# Side-chain swaps in a nanobody directed at NirD

The target site on NirD, the small subunit of a nitrite reductase from Pseudomonadota, poses a mixed chemical problem. It is made largely of loops, in which hydrophobic side chains lie beside charged groups and exposed backbone. A binder must cover the nonpolar surface without depriving the polar groups of hydrogen-bond partners. All structures and binding effects here are computed predictions, not measurements.

Target sequence: MMWKNICKASELDQDQGVSVTVEGKEIGVFLVDEKPYAIADICPHAYARLSQGFVDGDTVECPLHEAVFEIKTGKCTKGPGSDVTIYPIQIVDGQVQIQL

Starting nanobody (VHH): EVQLVESGGGLVQPGGSLRLSCAASGVTLPVLAYGWFRQAPGKGREFVATHRIEGGGDRTNYADSVKGRFTISRDNAGNSVYLQMNSLRAEDTAVYYCLFLIRISPGSRIGDIYWGQGTQVTVSS

Folding the sequences together gives this model.
Amino acid sequence: MMWKNICKASELDQDQGVSVTVEGKEIGVFLVDEKPYAIADICPHAYARLSQGFVDGDTVECPLHEAVFEIKTGKCTKGPGSDVTIYPIQIVDGQVQIQL
Amino acid sequence: EVQLVESGGGLVQPGGSLRLSCAASGVTLPVLAYGWFRQAPGKGREFVATHRIEGGGDRTNYADSVKGRFTISRDNAGNSVYLQMNSLRAEDTAVYYCLFLIRISPGSRIGDIYWGQGTQVTVSS
Repeated sequence: MMWKNICKASELDQDQGVSVTVEGKEIGVFLVDEKPYAIADICPHAYARLSQGFVDGDTVECPLHEAVFEIKTGKCTKGPGSDVTIYPIQIVDGQVQIQL
Repeated sequence: EVQLVESGGGLVQPGGSLRLSCAASGVTLPVLAYGWFRQAPGKGREFVATHRIEGGGDRTNYADSVKGRFTISRDNAGNSVYLQMNSLRAEDTAVYYCLFLIRISPGSRIGDIYWGQGTQVTVSS
């Protein structure tokens, strides 16, 4: 497994996720307490992007329905949903890097 | 380019009714879902109602706080979405936003969310 650069760290924001596509995978990147986190971007029920959802501290709510996910773990904590995949992520020299 | 324009907001007494409209233009790919969210002063955005156009299970969902009072609907052409709000209460005061989920490409199951600018609903004596 290799680290891939996906965006600049300066593009991350605590109030809004960033959507990236890496090797055909849809990834949502979030900043929680100044640390980066990466989860699968597609809500499993509605096919909406979680990166377009509503961030509240360490959770994100799907913009289409009431499903809520823990950003750090990908666990679905509200709604009828499955958990979402998480990805290893780091910041090196101002670059956000991810492992698929 | 996709644009959503809400209308129908205003000032209404408790127990009254309003009908919100959301007109979509520039939609060139299939719509997957539509809905309404609201944001009251000092609070986060709150789910109100959504409808998924395809899929199994219950395709129309309402927040518990509005069930039985609000009804989401769409015109025959699918370019306008409505929210009928009955038996309004002070706690329904908010800016109401419509949304559409529109396919990102003809073959994709994935959509992007588009939001309107919002319309103010105020329920006050």

Residues are numbered sequentially along each chain, without an antibody numbering scheme. Every swap is in the binder, and each trial is compared with the current lead, initially the starting nanobody.

## Trial 1: R52I

R52I replaces a CDR2 arginine that only grazes target H45. With this swap, the binder is expected to bind about as tightly as before. The isoleucine packs against target L64, but the added contact brings no clear benefit, and the starting design remains the lead.

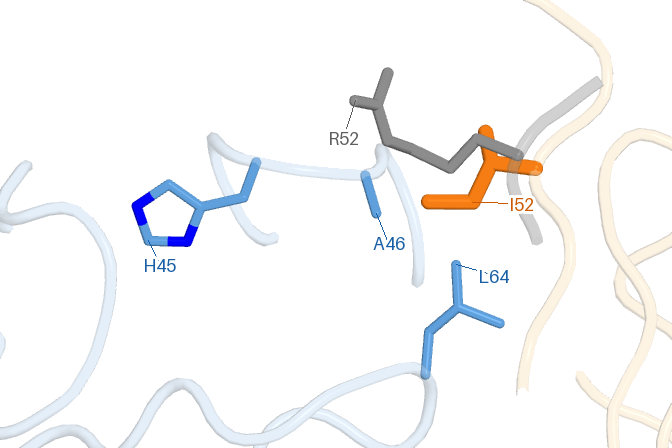
R52I near target H45, A46 and L64, with the old side chain gray, the new one orange and target residues blue. The close-ups each come from a single predicted structure, whose polar contacts are dashed; the text counts only contacts that most of the models share.

## Trial 2: I104G and I110T

Both swaps remove CDR3 isoleucines: I104 brushes target R49, while I110 rests on target E26 and I42. Introduced into the current lead, they are predicted to impair binding and are dropped. No reliable binding geometry emerges. Lost hydrophobic surface or a more flexible loop could be responsible, but the two swaps cannot be separated.

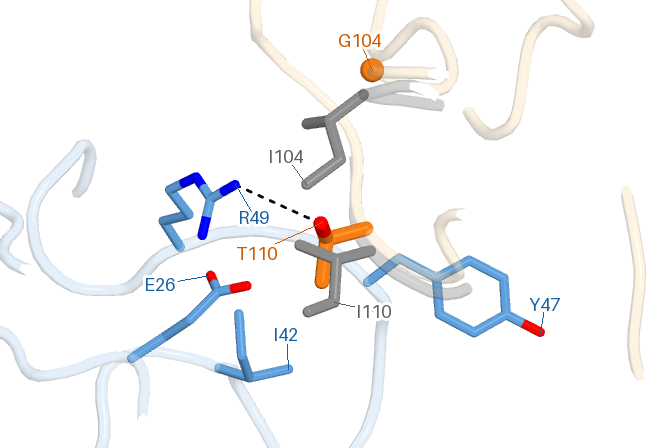
I104G and I110T with target E26, I42, Y47 and R49.

## Trial 3: G111K

G111 in CDR3 forms a backbone-to-backbone hydrogen bond with target Y47. G111K greatly weakens predicted binding and is discarded. The model cannot place this variant with confidence. Glycine may allow a close approach or a backbone conformation that lysine cannot match.

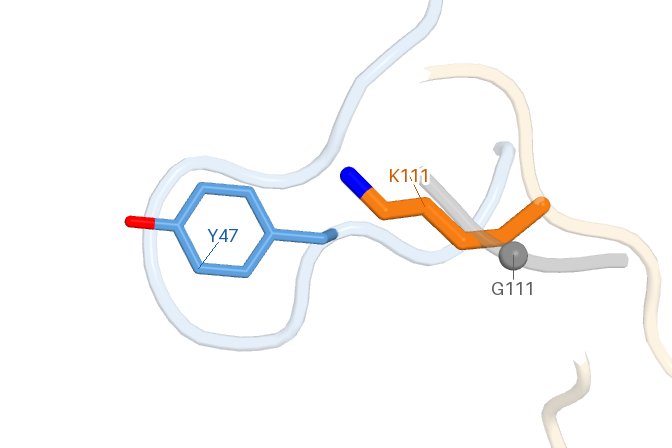
G111K beside target Y47, with the variant overlaid on the earlier design's pose.

## Trial 4: L101N

L101 in CDR3 lies against target A48. L101N makes predicted binding stronger, and this design becomes the current lead.

The asparagine still touches A48, reaches target L64 and hydrogen-bonds to the backbone of target A46. Binder I113 gains packing on target Q52 and L64, although binder D112 loses its hydrogen bond to Q52. The amide probably helps by satisfying a backbone group that leucine could only cover.

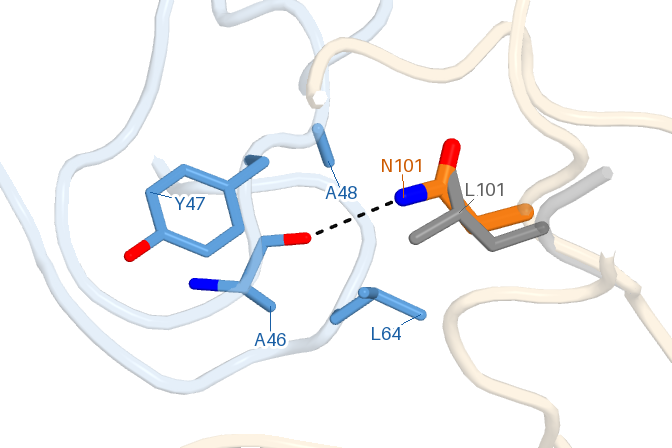
L101N among target A46, Y47, A48 and L64.

## Trial 5: R52H and N101T

In the current lead, binder R52 packs on target A46 and forms a salt bridge with target E66, while N101 bonds to the A46 backbone and touches target A48 and L64. With R52H and N101T, the binder is expected to bind far less tightly, so neither is kept. The model yields no dependable complex. Shorter side chains may fail to reach these polar partners, though neither swap can be blamed individually.

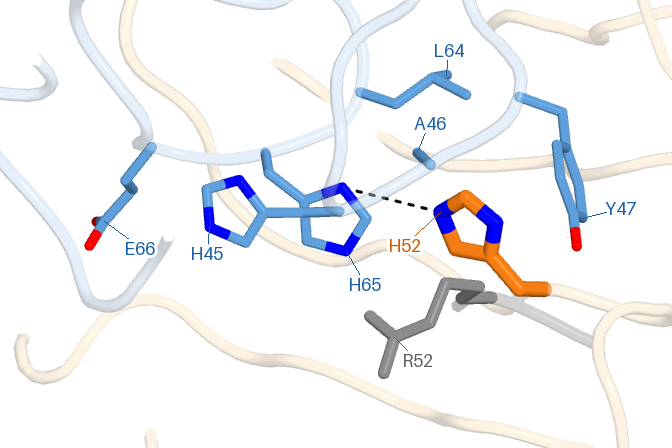
R52H with target H45, A46, Y47, L64, H65 and E66.

## Trial 6: I104Q and D112W

Both CDR3 positions face target R49, which I104 touches lightly and D112 engages in a salt bridge. Placed in the current lead, I104Q and D112W boost predicted binding and are carried forward.

Q104 hydrogen-bonds to R49, and W112 packs on target S19, R49 and Q52. Binder R45 gains a hydrogen bond to the target G53 backbone, while binder W115 leaves target F54. A broad indole against the arginine, with an amide alongside, plausibly outweighs an exposed salt bridge, but the credit belongs to the pair.

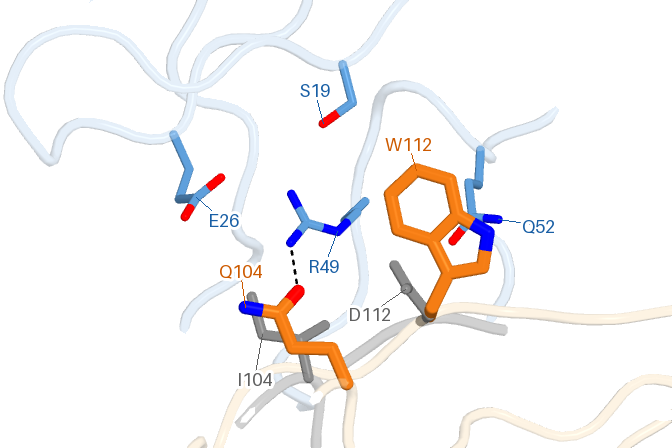
I104Q and D112W with target S19, E26, R49 and Q52.

## Trial 7: T50V and L99Y

T50 in CDR2 packs on target L64 and hydrogen-bonds to its backbone; L99 in CDR3 makes only marginal contact with target P63 and L64. Together, T50V and L99Y strengthen modelled binding, giving a new lead.

V50 retains the packing without the hydrogen bond. Y99 packs on target F54 and bonds to the P63 backbone, and an unfavorable approach of binder D64 to target E66 disappears. Tyrosine appears well suited to adjoining aromatic and polar surfaces, although this trial does not isolate its contribution.

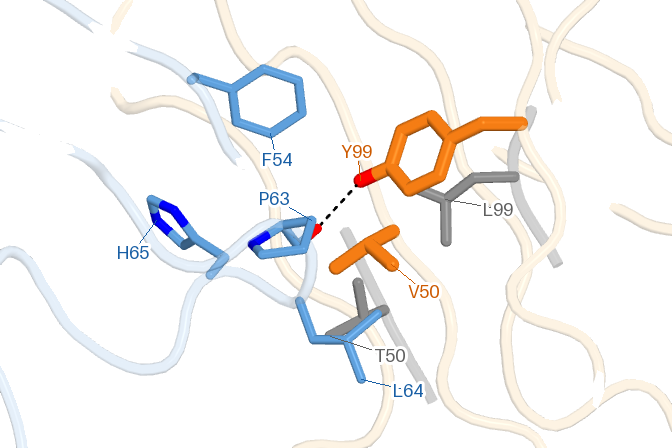
T50V and L99Y with target F54, P63, L64 and H65.

## Trial 8: Y99M

Binder Y99 links the ring of target F54 with the backbone of target P63. Y99M makes predicted binding much weaker, and tyrosine stays. Methionine settles on target L64 instead, and binder F47 also loses contact with F54. Hydrophobic bulk alone seems a poor substitute for a ring bearing a hydroxyl.

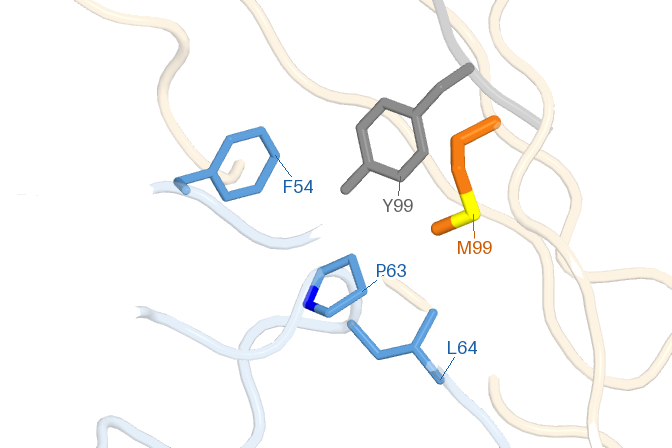
Y99M near target F54, P63 and L64.

## Trial 9: R109S and W112D

In CDR3, R109 lies against target Y47, and W112 covers target S19, R49 and Q52. With R109S and W112D, the binder is expected to bind less tightly, and the lead is unchanged. Serine still touches Y47, and aspartate restores the R49 salt bridge but gives up the broad packing. This fits a preference for tryptophan at 112, although the loss of R109 may also contribute.

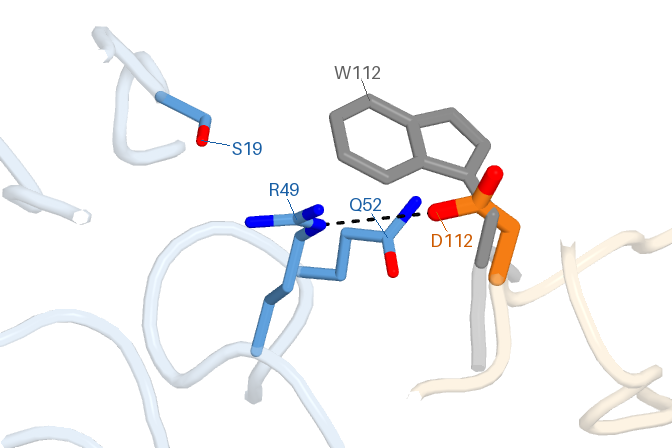
W112D with target S19, R49 and Q52.

## Trial 10: R109F

R109F puts an aromatic ring where the binder's arginine packs on target Y47. Swapped into the current lead, it severely impairs predicted binding and is not retained. No trustworthy pose is obtained, so contacts cannot explain the loss. The position may need a flexible or positively charged side chain.

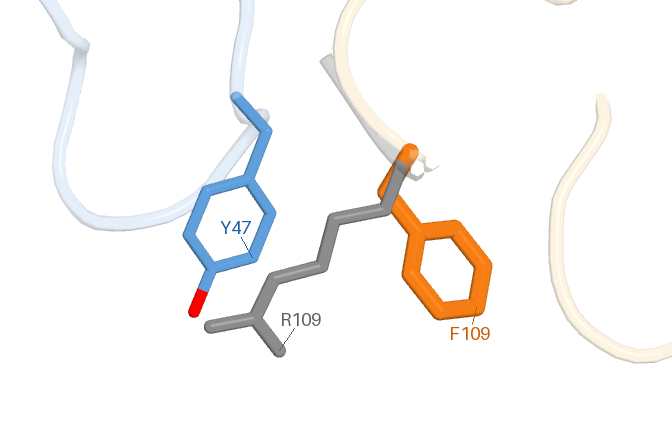
R109F beside target Y47, with the variant overlaid on the earlier design's pose.

## Trial 11: A33R

A33 in CDR1 presents its methyl group to target L64. A33R weakens predicted binding and is set aside. The binder adopts a different pose, in which the arginine forms a salt bridge with target E61, bonds to the backbone of target C62 and H65, and packs on H65 and E66. The long side chain probably does not fit the previous arrangement, and its new contacts do not appear to compensate.

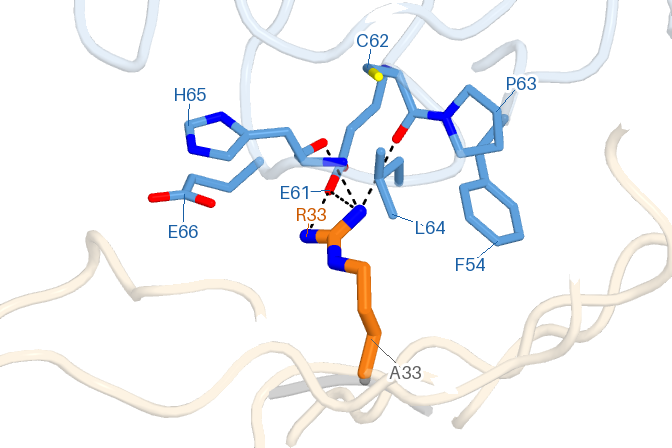
A33R with target F54 and E61 through E66, with the old binder overlaid on the new pose.

## Trial 12: R52I

Binder R52 now packs on target L64, hydrogen-bonds to its backbone and forms a salt bridge with target E66. In this setting, R52I makes predicted binding stronger and joins the lead.

I52 packs on L64 and E66. Binder R59 takes over the E66 salt bridge, and binder N61 bonds to the L64 backbone. Isoleucine thus seems to supply hydrophobic cover while other residues assume the polar roles. The same swap is roughly neutral in trial 1, so its value apparently depends on the intervening changes.

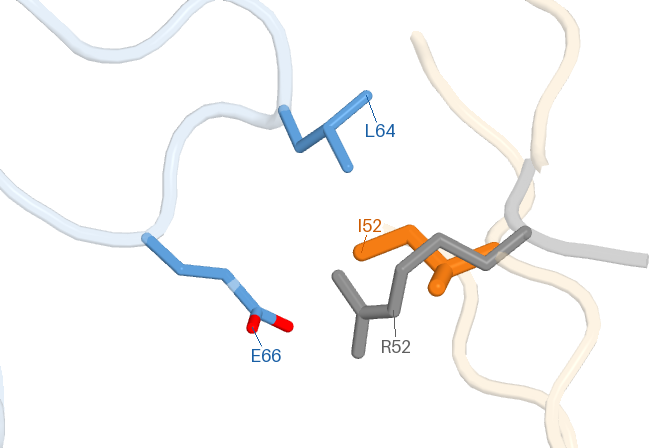
R52I against target L64 and E66.

## Trial 13: Y99T

Y99T keeps a hydroxyl but removes the ring of the binder residue that contacts target F54 and the P63 backbone. With threonine, the binder is expected to bind much less tightly, and the swap is dropped. T99 scarcely reaches target P63 and L64. The pose shifts, separating binder F47 from F54 and binder I52 from target L64 and E66. The hydroxyl likely needs the ring to carry it to its partner.

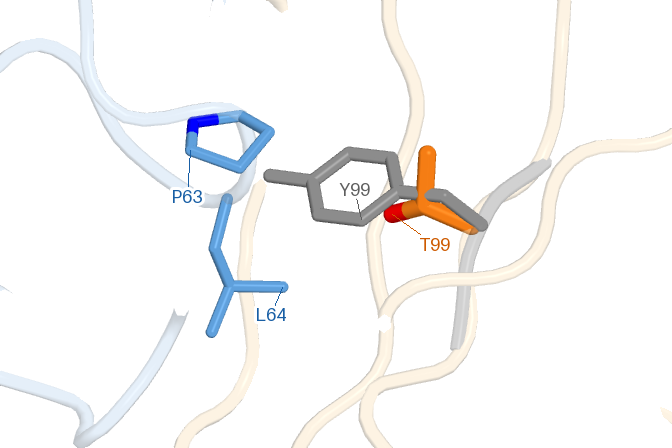
Y99T near target P63 and L64, with the old binder overlaid on the new pose.

## Trial 14: A33Y

In the current lead, binder A33 makes only slight contact with target L64. Introducing A33Y sharply impairs predicted binding, so alanine remains. The tyrosine packs on target P63 and L64, but binder R45, I52 and N61 lose packing on target F54, E66 and H65, respectively. The ring may act as a wedge, gaining local contact at the expense of the surrounding interface.

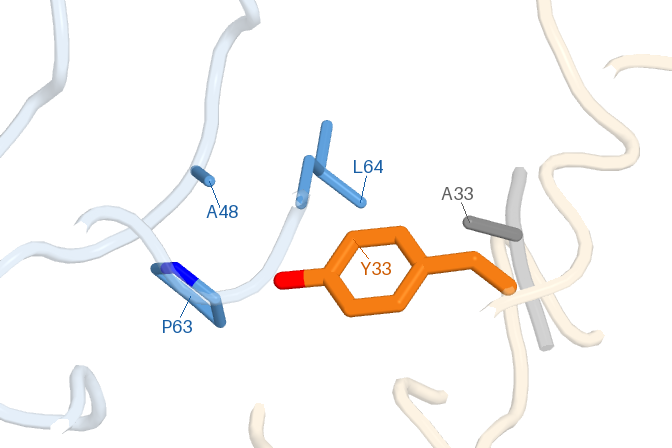
A33Y with target A48, P63 and L64.

## Trial 15: A33F

A33F places a ring without a hydroxyl at the same binder position, where alanine skims target L64. This swap weakens modelled binding, though less than tyrosine does, and is not kept. F33 packs on target Y47, A48, P63 and L64, yet binder R45 again loses its packing on target F54, as does I52 on target E66. All the larger residues tried here fare worse than alanine, suggesting limited room.

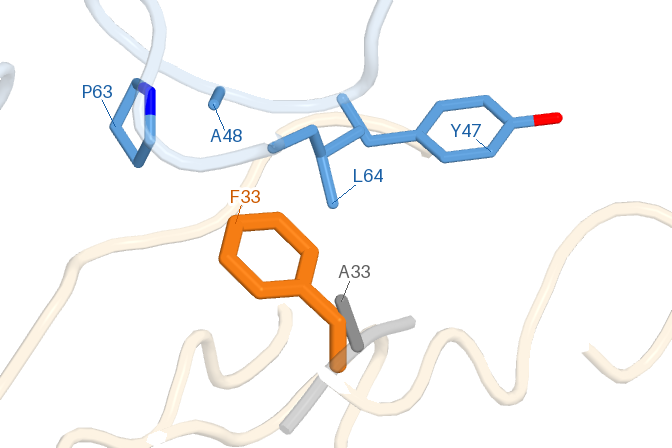
A33F among target Y47, A48, P63 and L64.

## Trial 16: Y99H

Y99H offers a smaller polar ring in place of the binder tyrosine that spans target F54 and the P63 backbone. It makes predicted binding far weaker and is discarded. Histidine packs on target L64, and the pose shifts with the same losses at binder F47 and I52 as in trial 13. Aromaticity alone appears insufficient without tyrosine's reach.

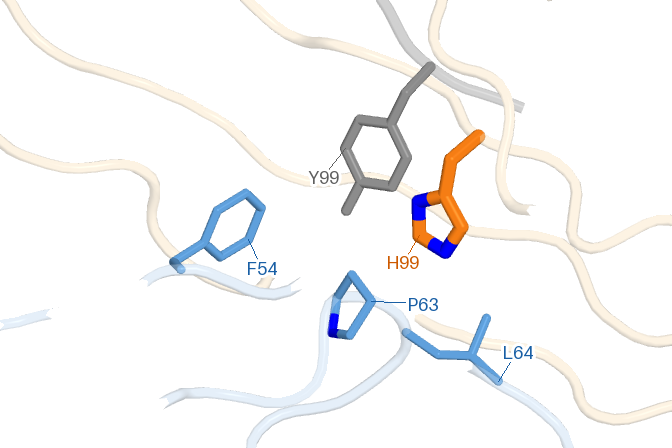
Y99H near target F54, P63 and L64.

## Trial 17: R109S and I113F

Binder R109 now both packs on and hydrogen-bonds to target Y47. I113, also in CDR3, packs on target Q52 and P63 and bonds to Q52 through its backbone. With R109S and I113F, the binder is expected to bind far less tightly, and the lead stands.

S109 keeps the packing but loses the hydrogen bond. F113 preserves the isoleucine's contacts and adds target A48 and L64. The contacts do not readily explain so large a decline; the missing charge or crowding by the ring could contribute.

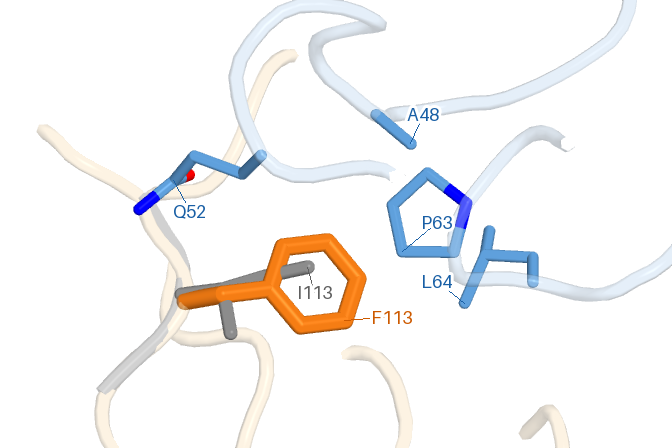
I113F with target A48, Q52, P63 and L64.

## Trial 18: R109K

R109K changes the charged group of the binder residue that packs on and hydrogen-bonds to target Y47. Swapped into the current lead, it does not appreciably alter predicted binding, and arginine is retained. Lysine packs on Y47 without the hydrogen bond. Set against phenylalanine and the serine-containing variants, this suggests that a long, positive side chain matters more than that bond.

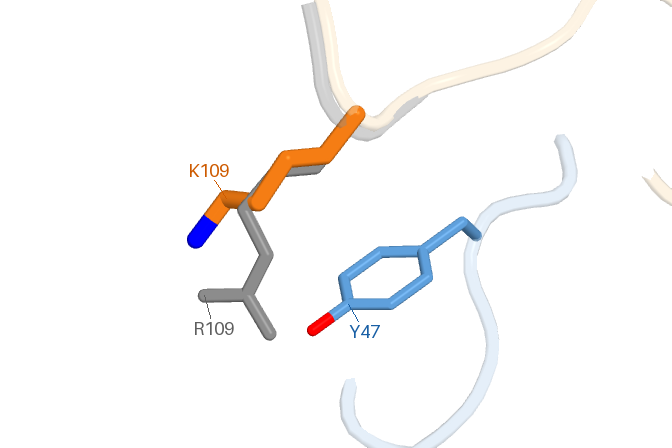
R109K beside target Y47.

## The final design and what NirD favors

The best design is that of trial 12, carrying T50V, R52I, L99Y, L101N, I104Q and D112W. It is predicted to bind far more strongly than the starting nanobody, and its interface is modelled with confidence.

Final sequence: EVQLVESGGGLVQPGGSLRLSCAASGVTLPVLAYGWFRQAPGKGREFVAVHIIEGGGDRTNYADSVKGRFTISRDNAGNSVYLQMNSLRAEDTAVYYCYFNIRQSPGSRIGWIYWGQGTQVTVSS

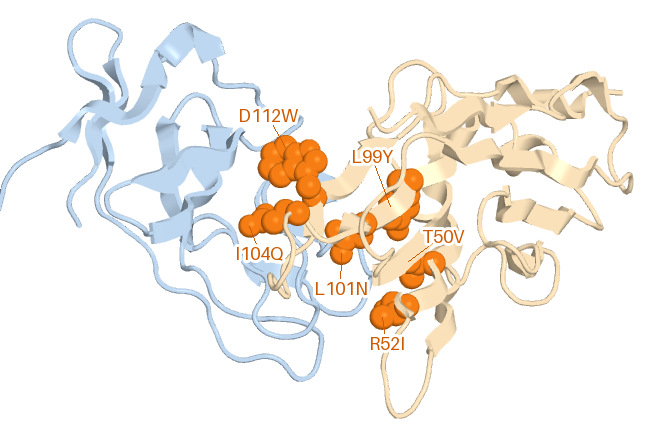
The final complex, with the target pale blue, the binder pale orange and side chains that differ from the start shown as orange spheres.

The predictions favor hydrophobic cover combined with well-placed polar groups. Target F54 and P63 are best served by tyrosine at binder position 99, with framework F37, R45 and F47 also packing on F54. Target L64 accepts the branched hydrocarbons of binder V50 and I52, while binder R59 and N61 satisfy the neighboring target E66. Asparagine is favored over leucine at binder position 101, although its initial backbone hydrogen bond is not among the final contacts.

Farther along CDR3, the predictions favor arginine or lysine at 109 against target Y47, glycine at 111 for backbone pairing, and Q104 together with W112 around target R49. The isoleucines at binder positions 110 and 113 pack near target I42 and P63, respectively, and are worth preserving, although each is tested only in a double swap.

The swaps to avoid are large side chains at binder position 33, methionine, threonine or histidine at 99, phenylalanine at 109 and lysine at 111. In these models, extra contacts are a poor bargain when they disturb the rest of the interface.